User: The target is an OmpR family DNA-binding response regulator from Actinomycetota, with this sequence: MRLCLLTDRHLDVLPVLDLLPFDVQVSPHDKWAEAVQDPHLSAVLVDASAELSHARTTCHALRANGLNAPVIILVREAGLAAVGADWCIDDFVLTTAGPAEVAARLNLIADRHAAGSEAADELISIGDLTIDPHSYTIRLRGELLALTYKEFELLKYLAQQPGRVYSRDQLLREVWGYDYFGGTRTVDVHVRRIRAKLGPRCESMIGTVRQVGYKFIAPTNSGTELTGPALRRPGLGRRKVPAAAS

The starting design is a 71-residue minibinder: GLSKRQAEELQRRLLELAEQGGDAWRREWAKYLKEFSPEQRNEYYFIMQHDDEQDVKDLLEDFFEALIKEQ

This is the structural model for those sequences.
């Protein structure tokens, strides 16, 4: 496992790294671009133990410039209150963490990263629906859907946040863009075409919220669908038919 | 491109032809293809693929509303 540690301090920011069988390259924060250029990194560790705002800026720079590797911050317990979703990180590790915890977190994150997601776009797996953004394809119960490019983009956009309601104007701006020639009725037409292609059993995956817009409804077998790590179930690609009479 | 008056007349005629069914609205509209910008032609080809009267009328109304606003 090959790691880059970005720190302006001495190597002792996470002393347990010396106990672990990792190849760690240590660089200053302002050398972050070298980490972006290295395709073989398993993770980037960003020292947030001293200057939180500097570390957050470094994390943003890594993401904005196309880093594919997971980003993990090293933080003191007192600094945790400042950490939020706006840091664009995958995890944190306390500077006091033991070697077993550090090894487990790094291995789990590296394993998830290596398991099939390479780009900023993630594979969307929801119920029987599998969306591949790299090949511009969607499968329903393993069967390829014959979608146009805009039908694909609309269905992908809705599926990325299941249950969230989008207005026709929002969908037009986000899927067609601000310079699209036409009006919002194209959203309705595309939804009808997608529903027809999903078929009568699956057309309810796109829900209408009357006088508001559209949402994606994850199919359910008995209520709850898991969005956690799936061993072989990215979006529940293939399912045993449940007792449909229930 | 079409003047505002020409666009309004074409819209009315296409909607009438679309209510009749068949391809008459497509043949009439094709006569004006050279008047459209690349973005307008992209929408034109999309609309031309539709057979459902409700869809065709909805998309034609949006097309001409947007066209007239650009005038």
């Amino acid at each position: 496992m090959r790691l880059c540690l970005l720190t302006d301090r001495h190597l002792d920011v996470l002393p347990v790294l010396d106990l672990l069988p990792f190849d760690v390259q240590v660089s200053p924060h302002d050398k972050w671009a070298e980490a972006v250029q290295d395709p073989h990194l398993s993770a980037v560790l960003v020292d947030a133990s001293a200057e939180l705002s500097h570390a957050r800026t470094t994390c943003h720079a890594l993401r904005a410039n196309g880093l594919n590797a997971p980003v993990i911050i090293l933080v003191r317990e007192a600094g945790l209150a400042a950490v939020g979703a706006d840091w664009c990180i995958d995890d944190f590790v306390l500077t006091t963490a033991g070697p077993a915890e550090v090894a487990a977190r790094l291995n789990l994150i590296a394993d998830r990263h290596a398991a099939g997601s390479e780009a900023a776009d993630e594979l969307i797996s929801i119920g029987d629906l599998t969306i591949d953004p790299h090949s511009y394809t969607i499968r329903l119960r393993g069967e390829l859907l014959a979608l146009t490019y805009k039908e694909f983009e609309l269905l992908k956009y809705l599926a990325q946040q299941p249950g969230r309601v989008y207005s026709r104007d929002q969908l037009l701006r986000e899927v067609w863009g601000y310079d699209y020639f036409g009006g919002t009725r194209t959203v309705d037409v595309h939804v009808r075409r997608i529903r027809a292609k999903l078929g009568p059993r699956c057309e309810s995956m796109i829900g209408t919220v009357r006088q508001v817009g559209y949402k994606f409804i994850a199919p359910t077998n008995s209520g709850t669908e898991l969005t956690g790590p799936a061993l072989r179930r990215p979006g529940l690609g293939r399912r045993k038919v449940p007792a449909a009479a229930s | 491109g079409l003047s505002k008056r020409q666009a309004e007349e074409l819209q009315r005629r296409l909607l009438e032809l679309a209510e009749q069914g068949g391809d008459a609205w497509r043949r009439e509209w094709a006569k004006y293809l050279k008047e459209f910008s690349p973005e307008q032609r992209n929408e034109y080809y999309f609309i031309m693929q539709h057979d459902d009267e409700q869809d065709v009328k909805d998309l034609l109304e949006d097309f001409f509303e947007a066209l007239i606003k650009e005038q």

Where does it sit?

Expert: Its third and fourth helices meet the target loop from Asp179 to Gly183, which carries Tyr180 and Phe181, and the following helix, which presents Arg185, Thr186, Val189, His190, Arg192 and Arg193. All structures and binding effects here are computed, not measured in a laboratory.

User: Take that design as the template, to be replaced whenever a mutant outranks it. Binder Glu61 forms a salt bridge with target Arg185. Would E61L disrupt binding?

Expert: Yes, predicted binding is severely disrupted. The mutant has no reliable pose, so its contacts are unknown. This template may depend on the charge pair that leucine removes.

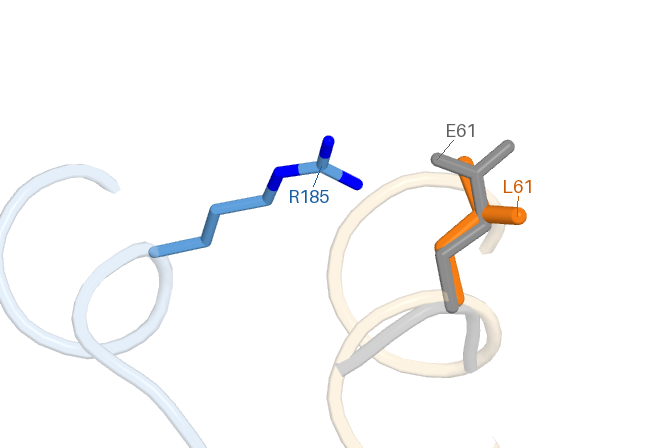
E61L beside target Arg185, with the old side chain gray, the new one orange and target residues blue. Here and below, any dashes link polar atoms that lie close in one sampled model; only those that persist from model to model count as bonds in the text.

User: Binder Ala66 rests against target Phe181 and Gly182. True or false: A66K changes binding very little.

Expert: False; predicted binding deteriorates. No clear placement emerges, perhaps because a long, charged lysine fits poorly so close to the target loop.

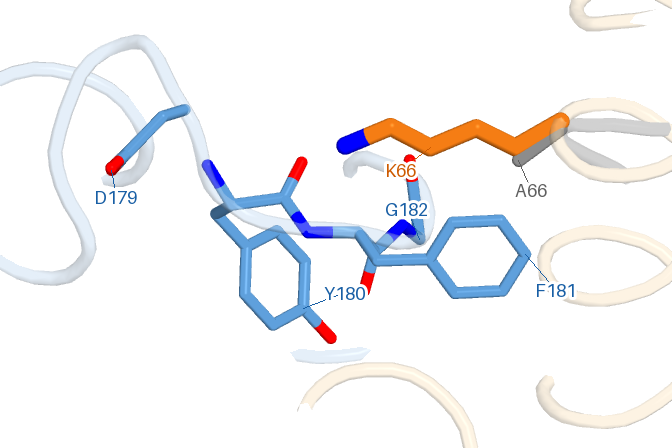
A66K with target Asp179, Tyr180, Phe181 and Gly182.

User: Binder Glu43 lies against target Tyr180 and hydrogen-bonds to it. Would the binder bind better or worse after E43D?

Expert: Much worse, by prediction, and its position becomes uncertain. Aspartate keeps the charge on a shorter arm, possibly holding it near the aromatic loop without a hydrogen bond to compensate.

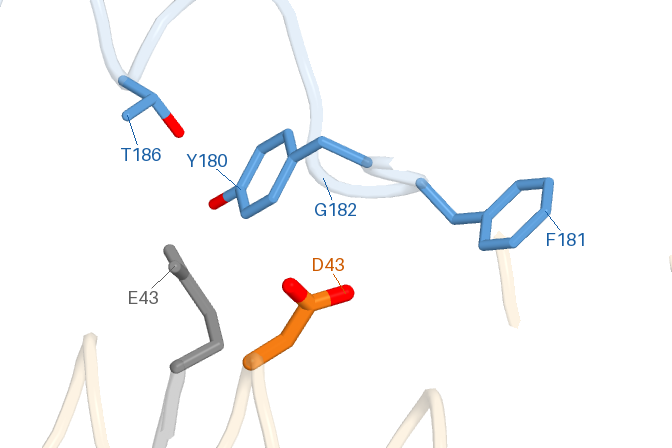
E43D with target Tyr180, Phe181, Gly182 and Thr186.

User: Binder Gln40, in the third helix, touches target Phe181. Would Q40E disrupt binding?

Expert: Yes, modelled binding falls sharply, with no dependable pose. A carboxylate is probably harder than a neutral amide to shield from water beside that ring.

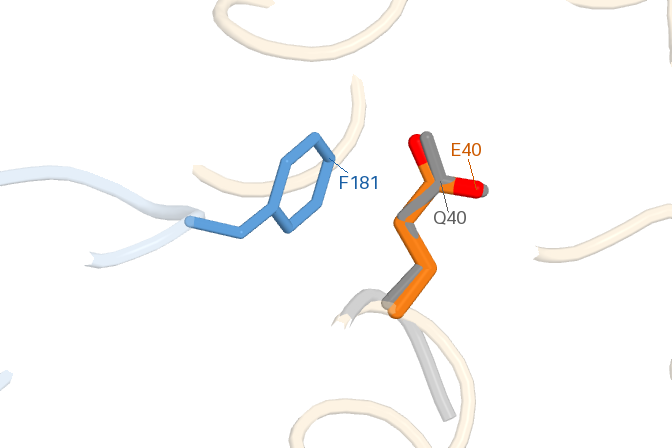
Q40E beside target Phe181.

User: Binder Leu59 nestles against target Thr186 and Val189. True or false: L59F makes little difference.

Expert: False; computed binding deteriorates greatly. The complex is poorly defined, but a rigid ring may be too bulky where the two helices meet.

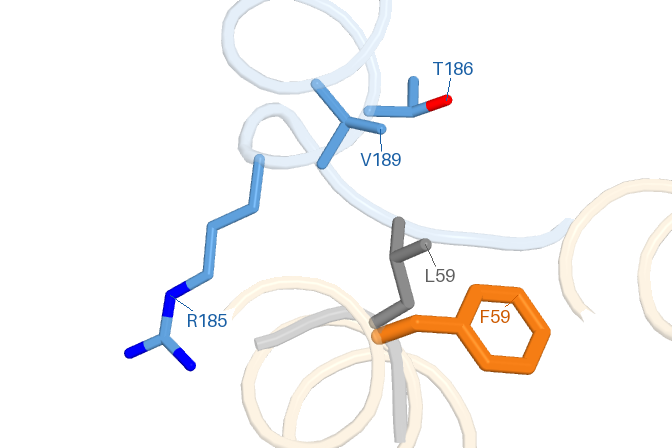
L59F with target Arg185, Thr186 and Val189.

User: Binder Phe46 leans on target His190. Is binding better or worse after F46E?

Expert: Far worse in the prediction, which cannot place the binder reliably. Glutamate trades a broad nonpolar face for a charge, likely losing the fit against histidine.

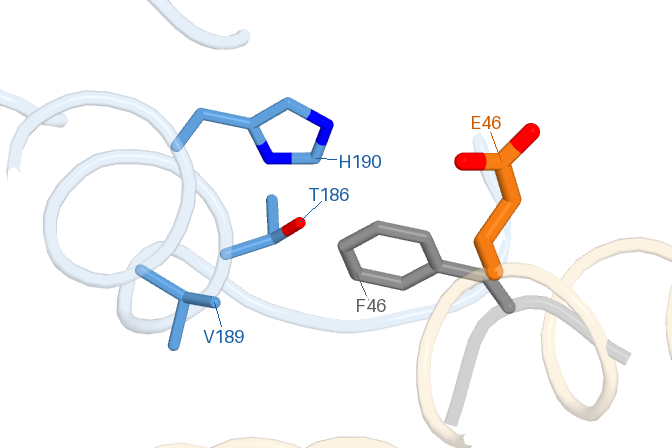
F46E with target Thr186, Val189 and His190.

User: Back at binder Ala66, next to target Phe181 and Gly182, would A66Y disrupt binding?

Expert: Yes, a large loss is predicted, with no trustworthy pose. Since lysine also fares poorly, the likely shared problem is size.

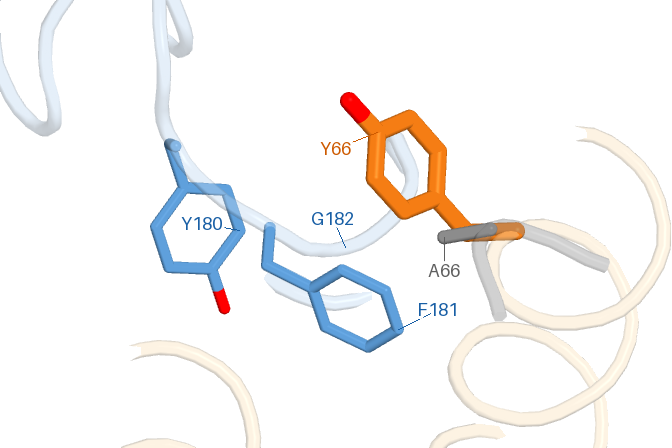
A66Y with target Tyr180, Phe181 and Gly182.

User: True or false: F46S, replacing the binder ring that meets target His190, changes binding very little.

Expert: False; expected binding drops steeply. The new contacts cannot be assigned, though serine is presumably too small and polar to cover the same surface.

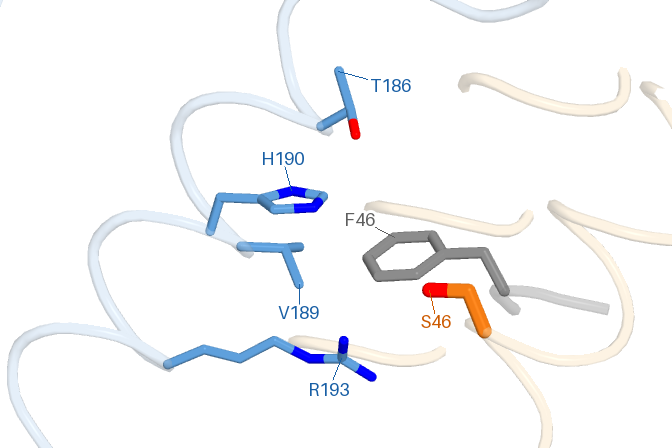
F46S with target Thr186, Val189, His190 and Arg193.

User: And F46M, at that same contact with target His190: better or worse?

Expert: Predicted binding is again far worse, and the pose unresolved. Methionine is hydrophobic, so the three replacements together suggest that the flat aromatic shape matters.

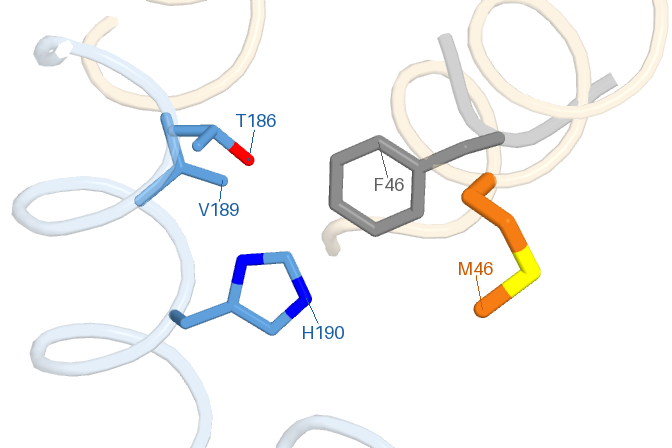
F46M with target Thr186, Val189 and His190.

User: Would E43A disrupt binding, given binder Glu43's contact and hydrogen bond with target Tyr180?

Expert: No, it greatly enhances predicted binding, and this mutant becomes the template. Ala43 touches both Tyr180 and Phe181 as the binder shifts. Binder Glu39 reaches target Asp179, and binder Phe46 gains target Lys150 and Trp176. Meanwhile, binder His50 leaves target Val189, and binder Asp58 loses its salt bridge to target Arg185. Considering the aspartate result, a small, uncharged side chain probably lets the helix settle against the aromatic loop.

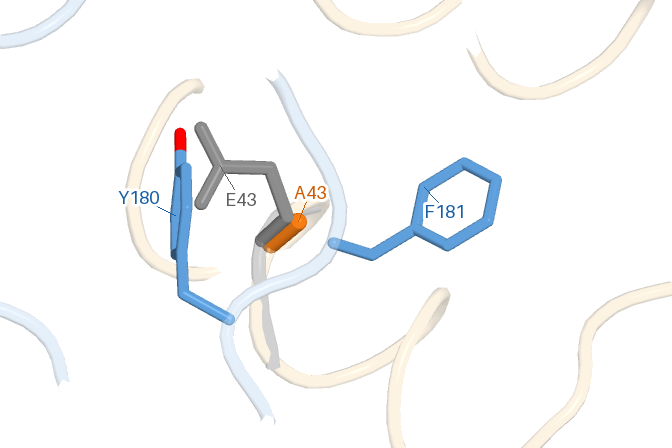
E43A with target Tyr180 and Phe181.

User: In this template, the binder's loop residue His50 touches target His190 and Arg193, hydrogen-bonding to the former. True or false: H50E changes binding very little.

Expert: False; modelled binding weakens. Glu50 forms a salt bridge with Arg193 but gives up His190, and binder Phe46 loses target Tyr180. The charge pair seemingly cannot replace a ring's packing.

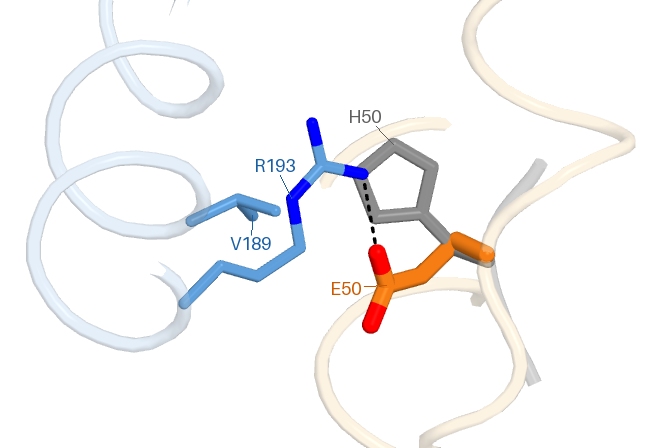
H50E with target Val189 and Arg193.

User: Binder Gln40 still touches target Phe181. With Ala43 in place, is binding better or worse after Q40E?

Expert: Worse, according to the prediction. Glu40 keeps the Phe181 contact, but binder Glu39, Ala43 and Phe46 lose target Asp179, Tyr180 and Thr186, respectively. The added charge may unsettle the third helix against the loop.

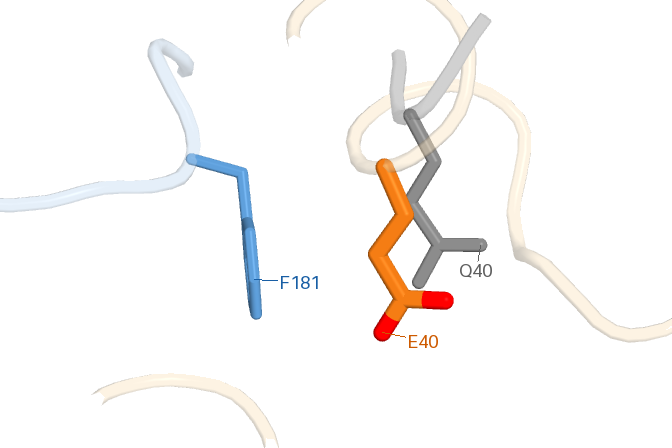
Q40E next to target Phe181.

User: Binder Gln49 touches a separate target patch, Leu94, Thr96 and Ala97, with a backbone hydrogen bond to Thr96 and a hydrogen bond to Glu101. Would Q49F disrupt binding?

Expert: Yes, computed binding declines. Phe49 finds no lasting contact, the pose moves, and binder His50 loses its hydrogen bond to target His190. Glutamine's polar group may help orient this template in a way phenylalanine cannot.

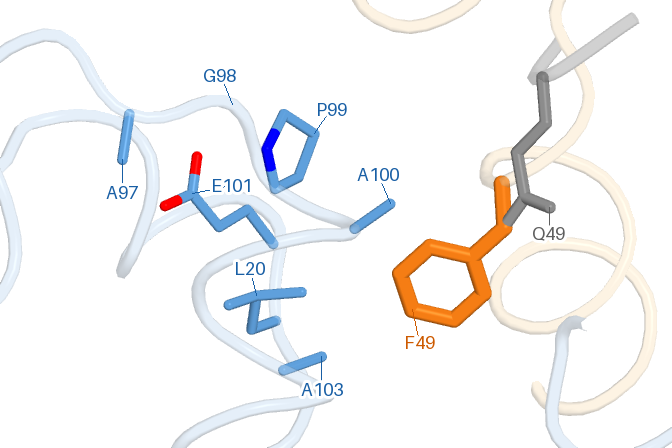
Q49F with nearby target residues including Ala97, Pro99 and Glu101.

User: Binder Asp55 lies against target Val189 and Arg193 and forms salt bridges with Arg192 and Arg193. True or false: D55G makes little difference.

Expert: False; binding is expected to deteriorate. Gly55 only grazes Val189 and Arg192. Binder His50 gains a hydrogen bond to Arg193, but that probably does not repay the lost salt bridges, and glycine may also loosen the helix.

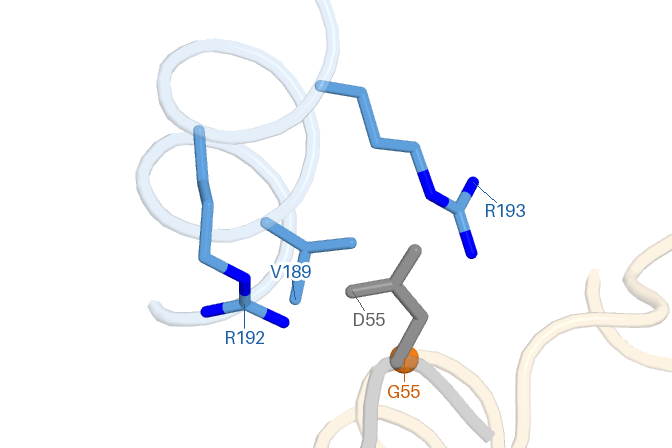
D55G with target Val189, Arg192 and Arg193.

User: Binder Leu67 contacts target Phe181. Would binding be better or worse after L67M?

Expert: Neither; it is predicted to be similar, so the template keeps leucine. Met67 also meets Phe181, suggesting that either hydrophobic side chain can do the job.

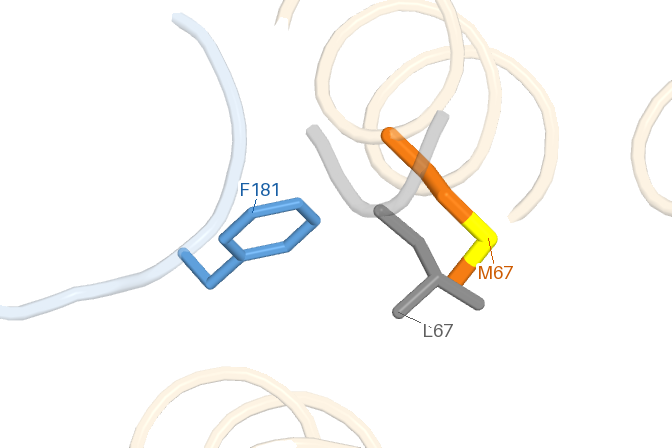
L67M beside target Phe181.

User: Binder Glu61 still pairs with target Arg185. Would E61L disrupt binding in the template carrying Ala43?

Expert: No, here it improves predicted binding, and Leu61 joins the template. It lies against Arg185, plausibly along the arginine's nonpolar stem. Binder Asp51 also loses both a backbone hydrogen bond and a close like-charge approach to target Glu77. Only E43A separates this from the earlier E61L mutant, so the altered fit it brings may make the salt bridge dispensable.

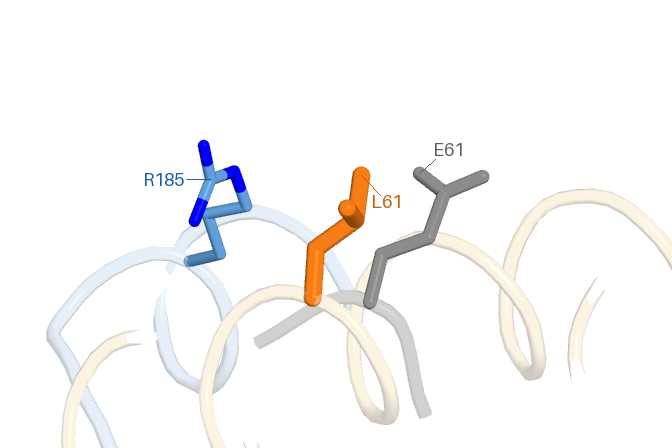
E61L next to target Arg185.

User: Binder His50 now touches only target Arg193. True or false: H50F changes binding very little.

Expert: False; modelled binding improves, and the template takes Phe50. The binder repositions, with the new ring against both target His190 and Arg193. Alongside the glutamate result, this suggests the spot rewards aromatic packing more than charge pairing.

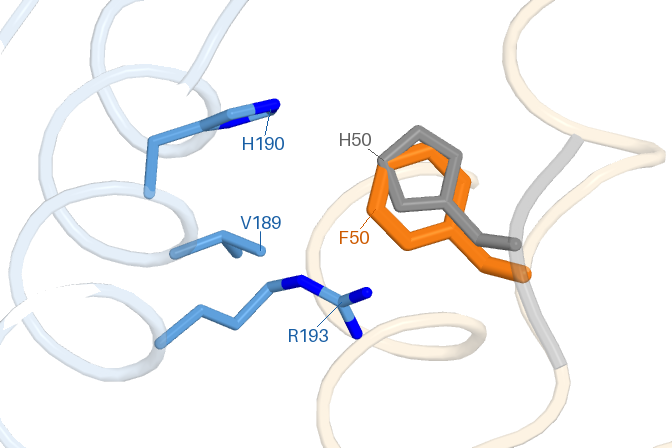
H50F with target Val189, His190 and Arg193.

User: Binder Asp55 retains its contact with target Val189 and its salt bridges to Arg192 and Arg193. Better or worse after D55I?

Expert: Far worse, the prediction indicates, with no convincing pose, so aspartate stays. Like glycine, isoleucine removes the charge facing the arginines, and its branched bulk may crowd them too.

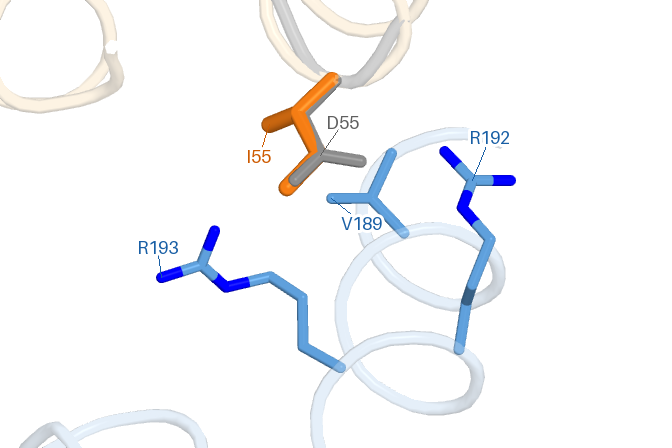
D55I with target Val189, Arg192 and Arg193.

User: Which design ranks highest overall?

Expert: The mutant combining E43A, H50F and E61L, predicted to bind far better than the start: GLSKRQAEELQRRLLELAEQGGDAWRREWAKYLKEFSPEQRNAYYFIMQFDDEQDVKDLLLDFFEALIKEQ

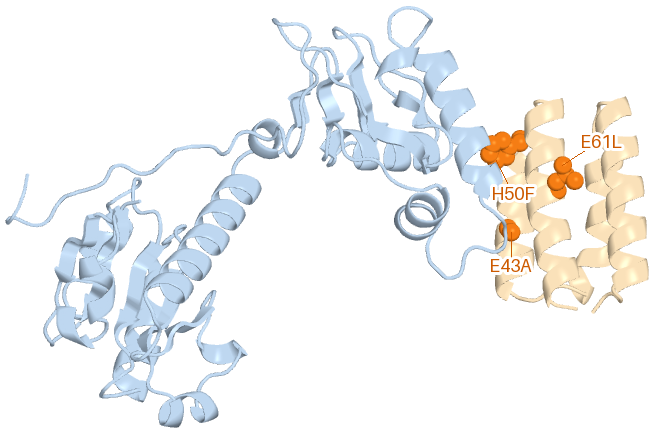
The whole final complex, with the target pale blue, the binder pale orange and the side chains from E43A, H50F and E61L as orange spheres.

User: What does this target want from a binder?

Expert: The predictions favor a close fit around target Phe181, supplied by binder Gln40, Ala43, Phe63, Ala66, Leu67 and Glu70. They prefer neutral glutamine at 40 and small alanines at 43 and 66, while 67 accepts leucine or methionine. Along the target helix, they favor aromatic rings at binder positions 46 and 50 against His190, and leucine at 59 against Thr186 and Val189.

The target's arginines are met largely by acids: binder Asp55 pairs with Arg192 and Arg193, Asp58 with Arg192, and Asp62 and Glu65 with Arg185. Asp62 also hydrogen-bonds to the target backbone where loop becomes helix, although of these acids only Asp55 is tested by mutation. Leucine at binder position 61 is favored only with Ala43 present.

The predictions argue against acids at binder positions 40, 43, 46 and 50, extra bulk at 59 or 66, phenylalanine at 49, and removing either the ring at 46 or the charge at 55.